Biochemist: How does a binder cover greasy side chains when acidic ones, which prefer water, sit right beside them? That is the problem at this site on an SRPBCC family protein from an unclassified Vibrio.

The target sequence is: MSALTFNETLELEHVFKAPIERVFAAWTNAEMLALWFGPEHFSVVNVKANCQKNGRYDITIESPDKNLIRHYGEYLEVDEPTTLIFTWEIENQSCQGSVGHKATTIVELNFISQGQTTLLQLKHEKLPDDVALDGHRFGWMSSFDSLSTLLEQQY

The starting minibinder is: GKEKVIELLKELAEKSDENARKEIENFLKSFKKARSKSEYKKQYRKLAFILMFNNVDRELARELRKEIKKLQ

The predicted pose of the binder on its target:
Amino acid sequence: MSALTFNETLELEHVFKAPIERVFAAWTNAEMLALWFGPEHFSVVNVKANCQKNGRYDITIESPDKNLIRHYGEYLEVDEPTTLIFTWEIENQSCQGSVGHKATTIVELNFISQGQTTLLQLKHEKLPDDVALDGHRFGWMSSFDSLSTLLEQQY
Amino acid sequence: GKEKVIELLKELAEKSDENARKEIENFLKSFKKARSKSEYKKQYRKLAFILMFNNVDRELARELRKEIKKLQ
């Protein structure tokens, strides 16, 4: 990352067919995260989440090719059930330095109740380049589909 | 154009590790056969996710993204 300034923010929205409290819990409870976190065909192999301001999370997923991808950071704001803001760093534990960064990024989630459904607005800031932006777009979109399926199955 | 994207994919694959190279070559095969933007757009997003986690030439990957966006 030379002198180039990359300043795009990834913005996504998704409507979950569940009340706001259930959606918020799915993002903040380690047992729930273990069931849905990560894109299709990846599996959660380890998860820790102390979801309170200054608490930390650490989630490792495994790719179909057996790469271990660690996601970790610190909760900056936990305002249940409407706001969750955390730092986000990733590390490919199977391959040193493969992510083009040790950039600390920021994920901001806003949960908006629509009664029996919930609108989630995601902003992912400080992403280091276009590759990271496109990759996270895929990862989040696929993860949202998995979460939707989980939430719909519990009824 | 499409020919430039193919050239960049081949160069990127050559300069990538085994995991990334495999995924780049798989995308290349699908891209060559694609008849519409929708057929390769989803596959490219999946490729970008894989490239994000692997040792790849980030400058070539950025150029690839630019050329793919030009295929409007």
């Amino acid at each position: 990352m030379s002198a180039l300034t990359f300043n795009e923010t990834l913005e996504l929205e998704h409507v979950f067919k569940a009340p706001i409290e259930r959606v918020f819990a799915a993002w903040t409870n380690a047992e729930m995260l273990a069931l849905w976190f990560g894109p299709e065909h990846f599996s959660v192999v380890n998860v820790k989440a102390n979801c309170q301001k200054n608490g930390r999370y650490d989630i490792t997923i495994e790719s179909p090719d057996k790469n271990l991808i660690r996601h970790y950071g610190e909760y900056l704001e936990v305002d249940e059930p409407t706001t969750l803001i955390f730092t986000w760093e990733i590390e490919n534990q199977s391959c040193q330095g493969s992510v083009g960064h040790k950039a600390t990024t920021i994920v901001e989630l806003n949960f908006i109740s629509q009664g029996q459904t919930t609108l989630l607005q995601l902003k992912h800031e400080k992403l280091p380049d276009d590759v990271a932006l496109d990759g996270h777009r895929f990862g989040w979109m696929s993860s949202f589909d998995s979460l939707s399926t989980l939430l719909e199955q519990q009824y | 154009g499409k020919e430039k994207v193919i050239e960049l994919l081949k160069e990127l694959a050559e300069k990538s590790d085994e995991n990334a190279r495999k995924e780049i070559e798989n995308f290349l095969k699908s891209f060559k056969k694609a008849r519409s933007k929708s057929e390769y757009k989803k596959q490219y997003r999946k490729l970008a996710f894989i490239l994000m986690f692997n040792n790849v030439d980030r400058e070539l990957a950025r150029e690839l993204r630019k050329e793919i966006k030009k295929l409007q």

Structural biologist: The structures here are computed rather than measured, so read every effect on binding as a prediction drawn from them.

Biochemist: In binder helix 4, R65 forms salt bridges with target D130 and D134. What does R65M do?

Structural biologist: The variant ranks far higher and becomes the current lead. M65 only grazes target V131 and D134. Elsewhere some packing is lost, but binder Y44 gains a hydrogen bond to D134, and binder N19 and E23 to target N67. Removing the arginine may let the interface settle differently.

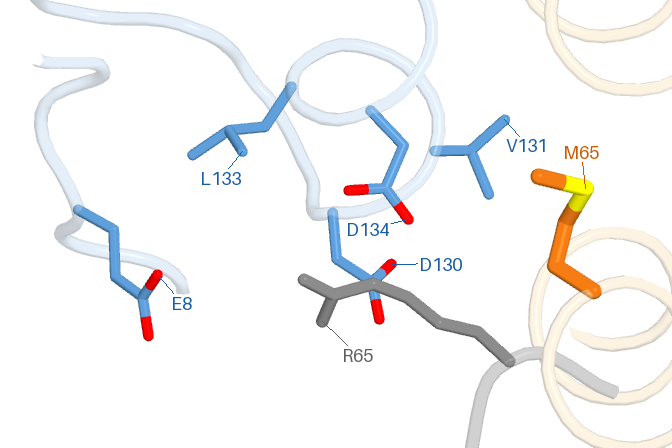
R65M near target D130, V131 and D134, with the old side chain gray, the new one orange and target residues blue. Throughout, dashed lines are the polar contacts of just the one model drawn; the text follows the consensus of the predictions, so the two can differ.

Biochemist: What about Y44N, R45W and N54Y? In helix 3, Y44 and R45 lie against target F138, with Y44 also bonding to D134. Loop residue N54 skims target N92, C95 and G100.

Structural biologist: That combination ranks far lower, and the binder shifts. N44 loses the hydrogen bond, W45 moves to target F42 and P64, and Y54 meets C95. Asparagine may be too short to reach D134, though the new bulky rings could also be responsible.

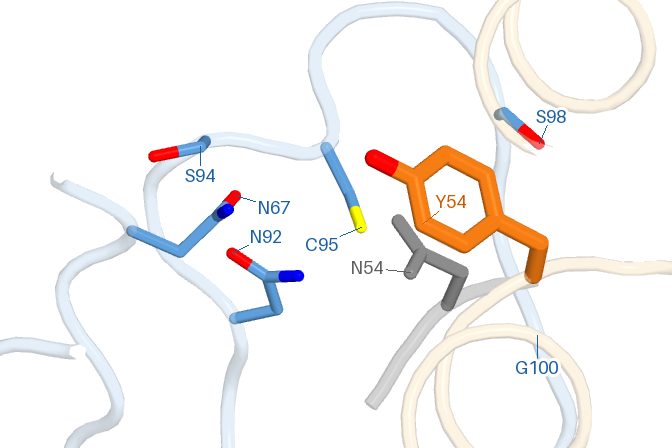
N54Y beside target N92, C95 and G100.

Biochemist: Binder A61, in helix 4, just brushes target V131. How does A61G fare?

Structural biologist: It ranks lower. Glycine keeps that faint contact, so the contacts don't explain it. Its flexibility probably makes the helix less stable.

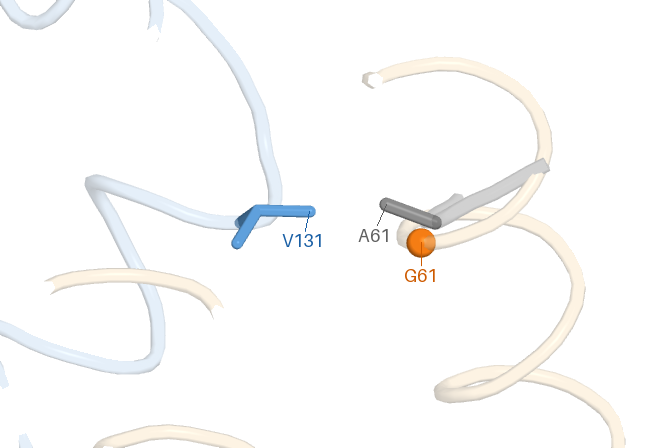
A61G next to target V131.

Biochemist: And E23D, F53E and N55K?

Structural biologist: E23, in helix 2, hydrogen-bonds to target N67 near the like-charged D65. In the binder's loop, F53 nestles against target F42, I69 and I90, while N55 skims S98, V99 and G100. The variant ranks much lower. D23 behaves like E23, and K55 finds no steady partner. E53 keeps a backbone hydrogen bond to target N92 but loses F42 and I90. A carboxylate likely suits that nonpolar patch poorly.

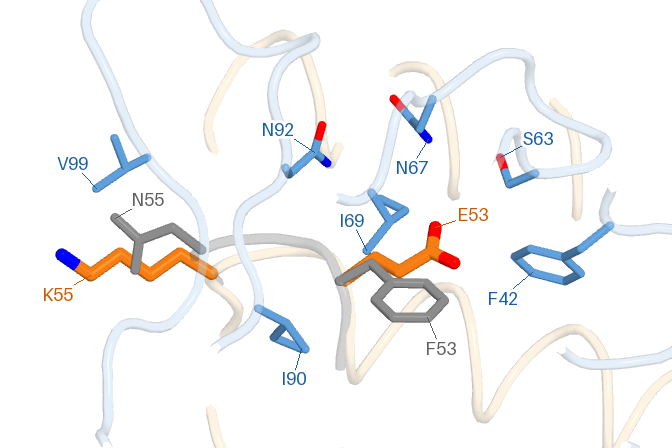
F53E and N55K with target F42, I69, I90, N92 and V99.

Biochemist: F49, in helix 3, covers target P39, F138 and G139, and R62, in helix 4, leans on target D130. What happens with F49S and R62N?

Structural biologist: Together they rank lower. N62 hydrogen-bonds to target D129 and the backbone of D130 and V131, but S49 merely grazes target F42. The new polar contacts apparently cannot repay the lost hydrophobic cover.

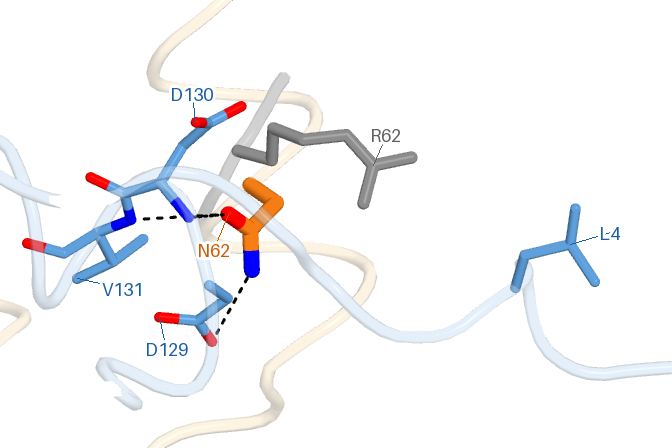
R62N among target D129, D130 and V131.

Biochemist: Take E23Q with M52L. E23 still sits near target D65 and bonds to N67, while M52, in helix 3, rests on target G135 and H136.

Structural biologist: This ranks higher, so both edits join R65M in the current lead. Q23 keeps the hydrogen bond and lies against D65, L52 adds target I90 and A132, and binder K69 gains a salt bridge to target D134. Relieved repulsion and snugger packing are both plausible, and I can't separate them.

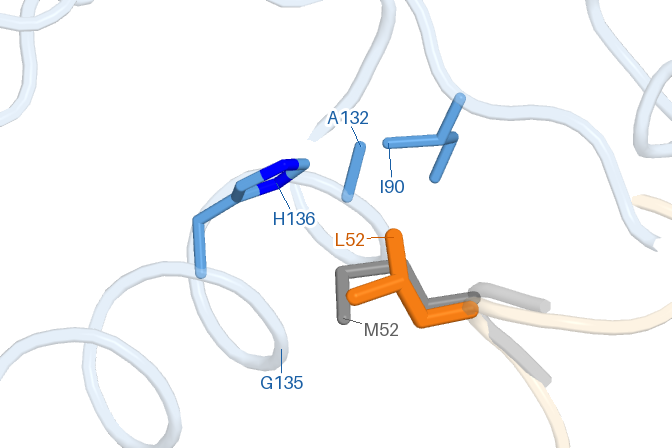
M52L with target I90, A132, G135 and H136.

Biochemist: What of F49R, L52M and F53H? The old side chains cover target P39, F138 and G139 from position 49, I90, A132, G135 and H136 from 52, and F42, I69 and I90 from 53.

Structural biologist: The result ranks lower than the current lead. R49 retains only P39, M52 loses A132, and H53 loses I90. More polar side chains at 49 and 53 probably match this surface less well.

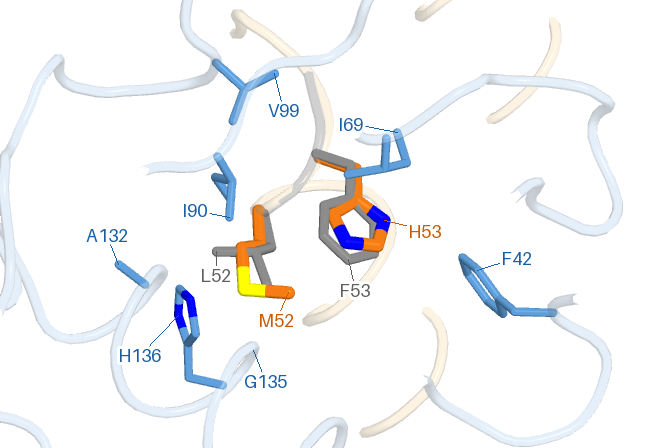
L52M and F53H near target F42, I69, I90 and H136.

Biochemist: S30, in helix 2, has no lasting target contact, and binder N55 now touches target G100. How about S30E and N55D?

Structural biologist: The rank is essentially unchanged, and neither edit is kept. E30 stays free of the target, while D55 lies against target V99. These positions seem peripheral enough to tolerate an acid.

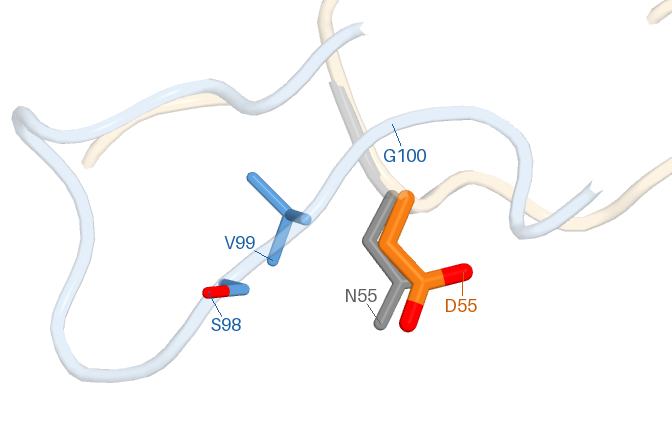
N55D beside target S98, V99 and G100.

Biochemist: Suppose the edits are F49T, N54M and N55F.

Structural biologist: F49 spans target P39, F138 and G139, N54 now hydrogen-bonds to target N92, and N55 meets G100. With those replaced, the design ranks lower. T49 scarcely reaches F138, M54 gives up the hydrogen bond, and F55 stays on G100. Binder Q23 also loses its bond to target N67. Threonine may be too small here, although its effect isn't isolated.

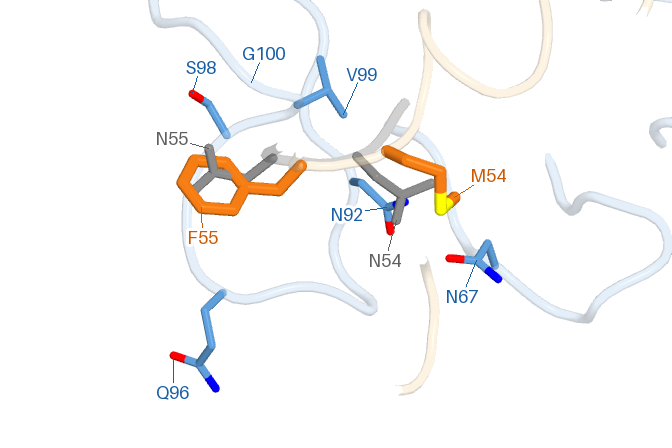
N54M and N55F near target N67, N92, V99 and G100.

Biochemist: Binder L51 in helix 3 and R58 in helix 4 both touch target V131, R58 pairs with target D129, and F53 sits against target F42, I69 and I90. What follows from L51N, F53M and R58F?

Structural biologist: A far lower rank. The binder can't be placed reliably, so its new contacts are unknown. Giving up a salt bridge, a leucine contact and the ring at 53 together may simply remove too much.

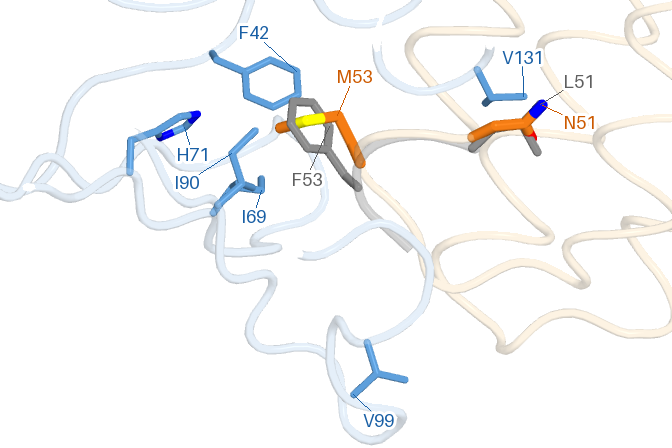
F53M and L51N with target F42, I69, I90 and V131.

Biochemist: And F49Y, L52F and R62Y? F49 lies by target P39 and F138, L52 against G135 and its neighbors, and R62 forms a salt bridge with target D130.

Structural biologist: This variant ranks far lower too, with no trustworthy arrangement to inspect. My guess is that larger side chains crowd the target helix while the lost charge costs the pairing with D130.

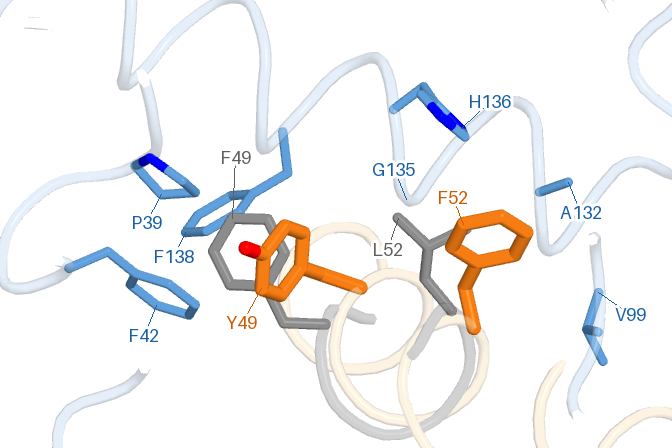
L52F and F49Y near target P39, G135, H136 and F138.

Biochemist: In helix 2, N19 and Q23 both hydrogen-bond to target N67, and Q23 touches D65. Where do N19E and Q23K land?

Structural biologist: Much lower in rank. Those hydrogen bonds vanish, leaving E19 brushing target S94 and K23 only faintly touching D65 and N67. Glutamate, aspartate and glutamine at 23 all bond to N67, so perhaps it needs an acceptor, which lysine's side chain lacks.

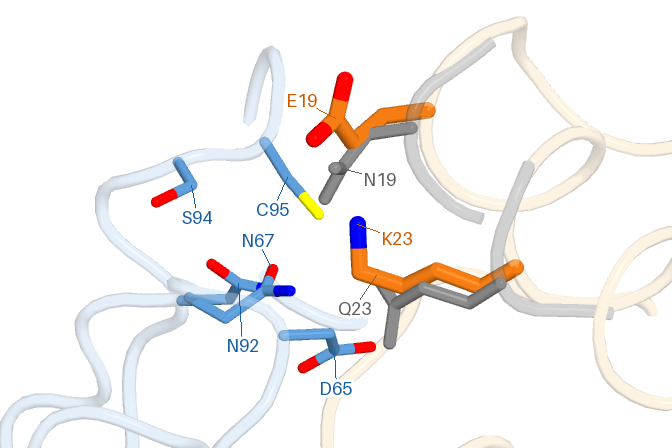
N19E and Q23K with target D65, N67 and S94.

Biochemist: What does F49I do alone, given the ring's contacts with target P39, F138 and G139?

Structural biologist: It ranks about level, so the current lead stands. I49 holds P39 and F138, and binder A48 comes against target D134. This suggests that hydrophobic bulk suffices without an aromatic ring.

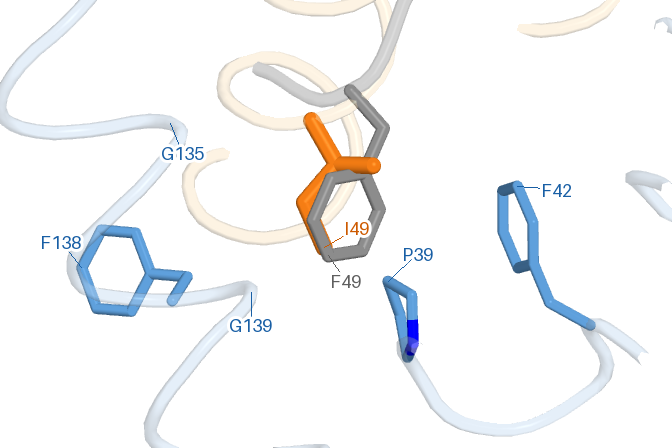
F49I among target P39, F138 and G139.

Biochemist: Then how about F49I with F53Y and N54I? F49 has those same partners, F53 meets target F42, I69 and I90, and N54 bonds to target N92.

Structural biologist: That variant ranks higher and takes over as the current lead. I49 contacts target P39, F42, F138 and G139. Y53 keeps the ring's partners and adds a hydrogen bond to target H71, while I54 loses N92 and just skims V99. Since F49I alone is neutral, the gain probably involves the loop edits or the combination.

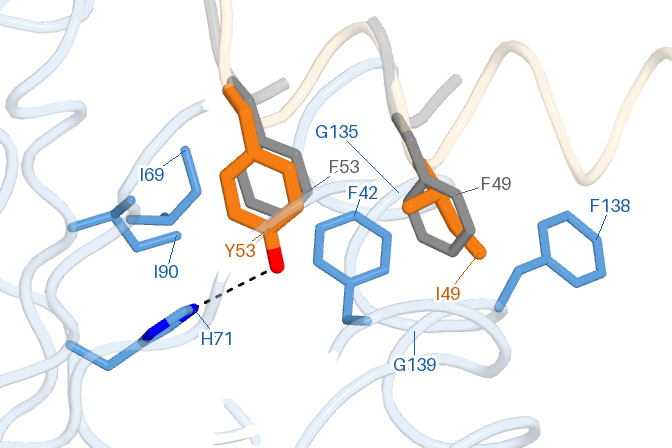
F53Y and F49I with target F42, I69, H71, I90 and F138.

Biochemist: Binder R58 pairs with target D129 and touches V131, and R62 pairs with D130. What comes of R58A and R62F?

Structural biologist: They rank lower. A58 has no steady partner, F62 only brushes V131, and binder Q23 loses its bond to target N67. The arginines likely supply charge complementarity that nonpolar side chains cannot.

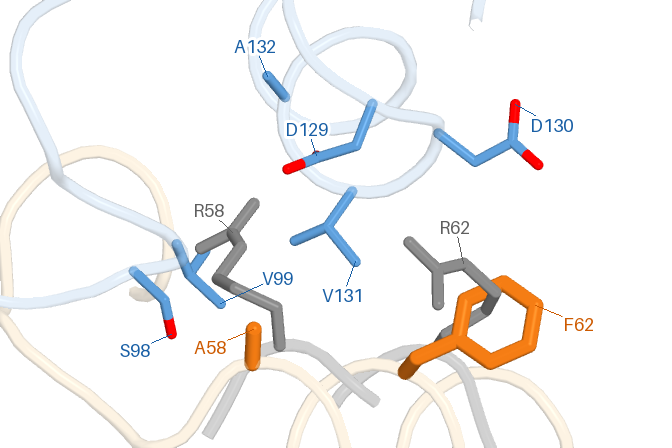
R58A and R62F beside target D129, D130 and V131.

Biochemist: How do N26K, Y53F and N55D compare?

Structural biologist: N26, in helix 2, grazes target D65, Y53 bonds to target H71, and N55 now bonds to the backbone of target S98 and G100. The variant roughly ties with the current lead and isn't carried forward. Those hydrogen bonds disappear, but K26 forms a salt bridge with D65. Gains and losses may cancel, or each may matter little.

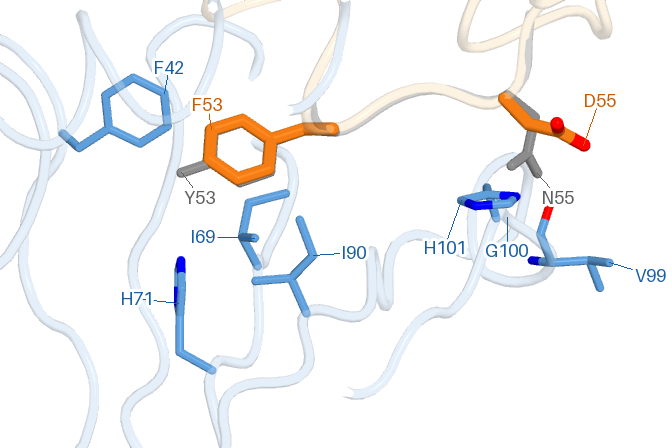
Y53F and N55D near target F42, H71, V99 and G100.

Biochemist: Which design ranks highest overall?

Structural biologist: The one carrying E23Q, F49I, M52L, F53Y, N54I and R65M. It ranks far higher than the start, and its interface is predicted with confidence.

Its sequence is: GKEKVIELLKELAEKSDENARKQIENFLKSFKKARSKSEYKKQYRKLAIILLYINVDRELARELMKEIKKLQ

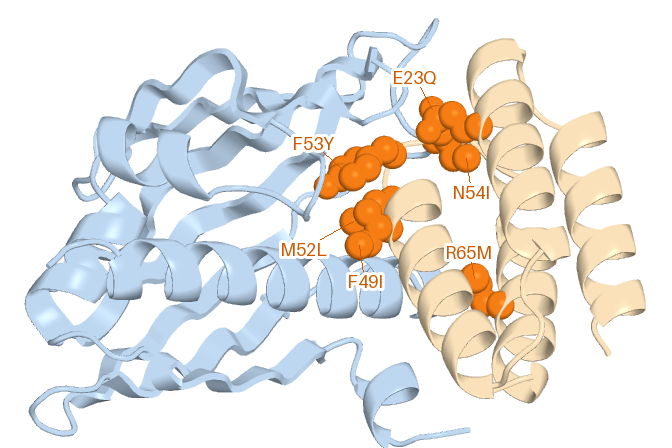
The whole final complex, with the target pale blue, the binder pale orange and side chains that differ from the start as orange spheres.

Biochemist: So what does this target want from a binder?

Structural biologist: The predictions favor a hydrophobic center: isoleucine or phenylalanine at binder position 49 against target P39 and F138, leucine at 52 against G135 and H136, and tyrosine or phenylalanine at 53 against F42, I69 and I90. Around it they favor amides at binder 19 and 23 for target N67, tyrosine at 44 for D134, and arginines at 58 and 62 for D129 and D130. Yet methionine outranks arginine at binder 65, so a salt bridge isn't automatically worth keeping.

They disfavor glycine at 61 and, judging from combined edits, small or charged side chains at 49, glutamate or histidine at 53, enlarging 49 and 52 together, and giving up the polar contacts to target N67, D129 and D130 made by binder positions 19, 23, 58 and 62.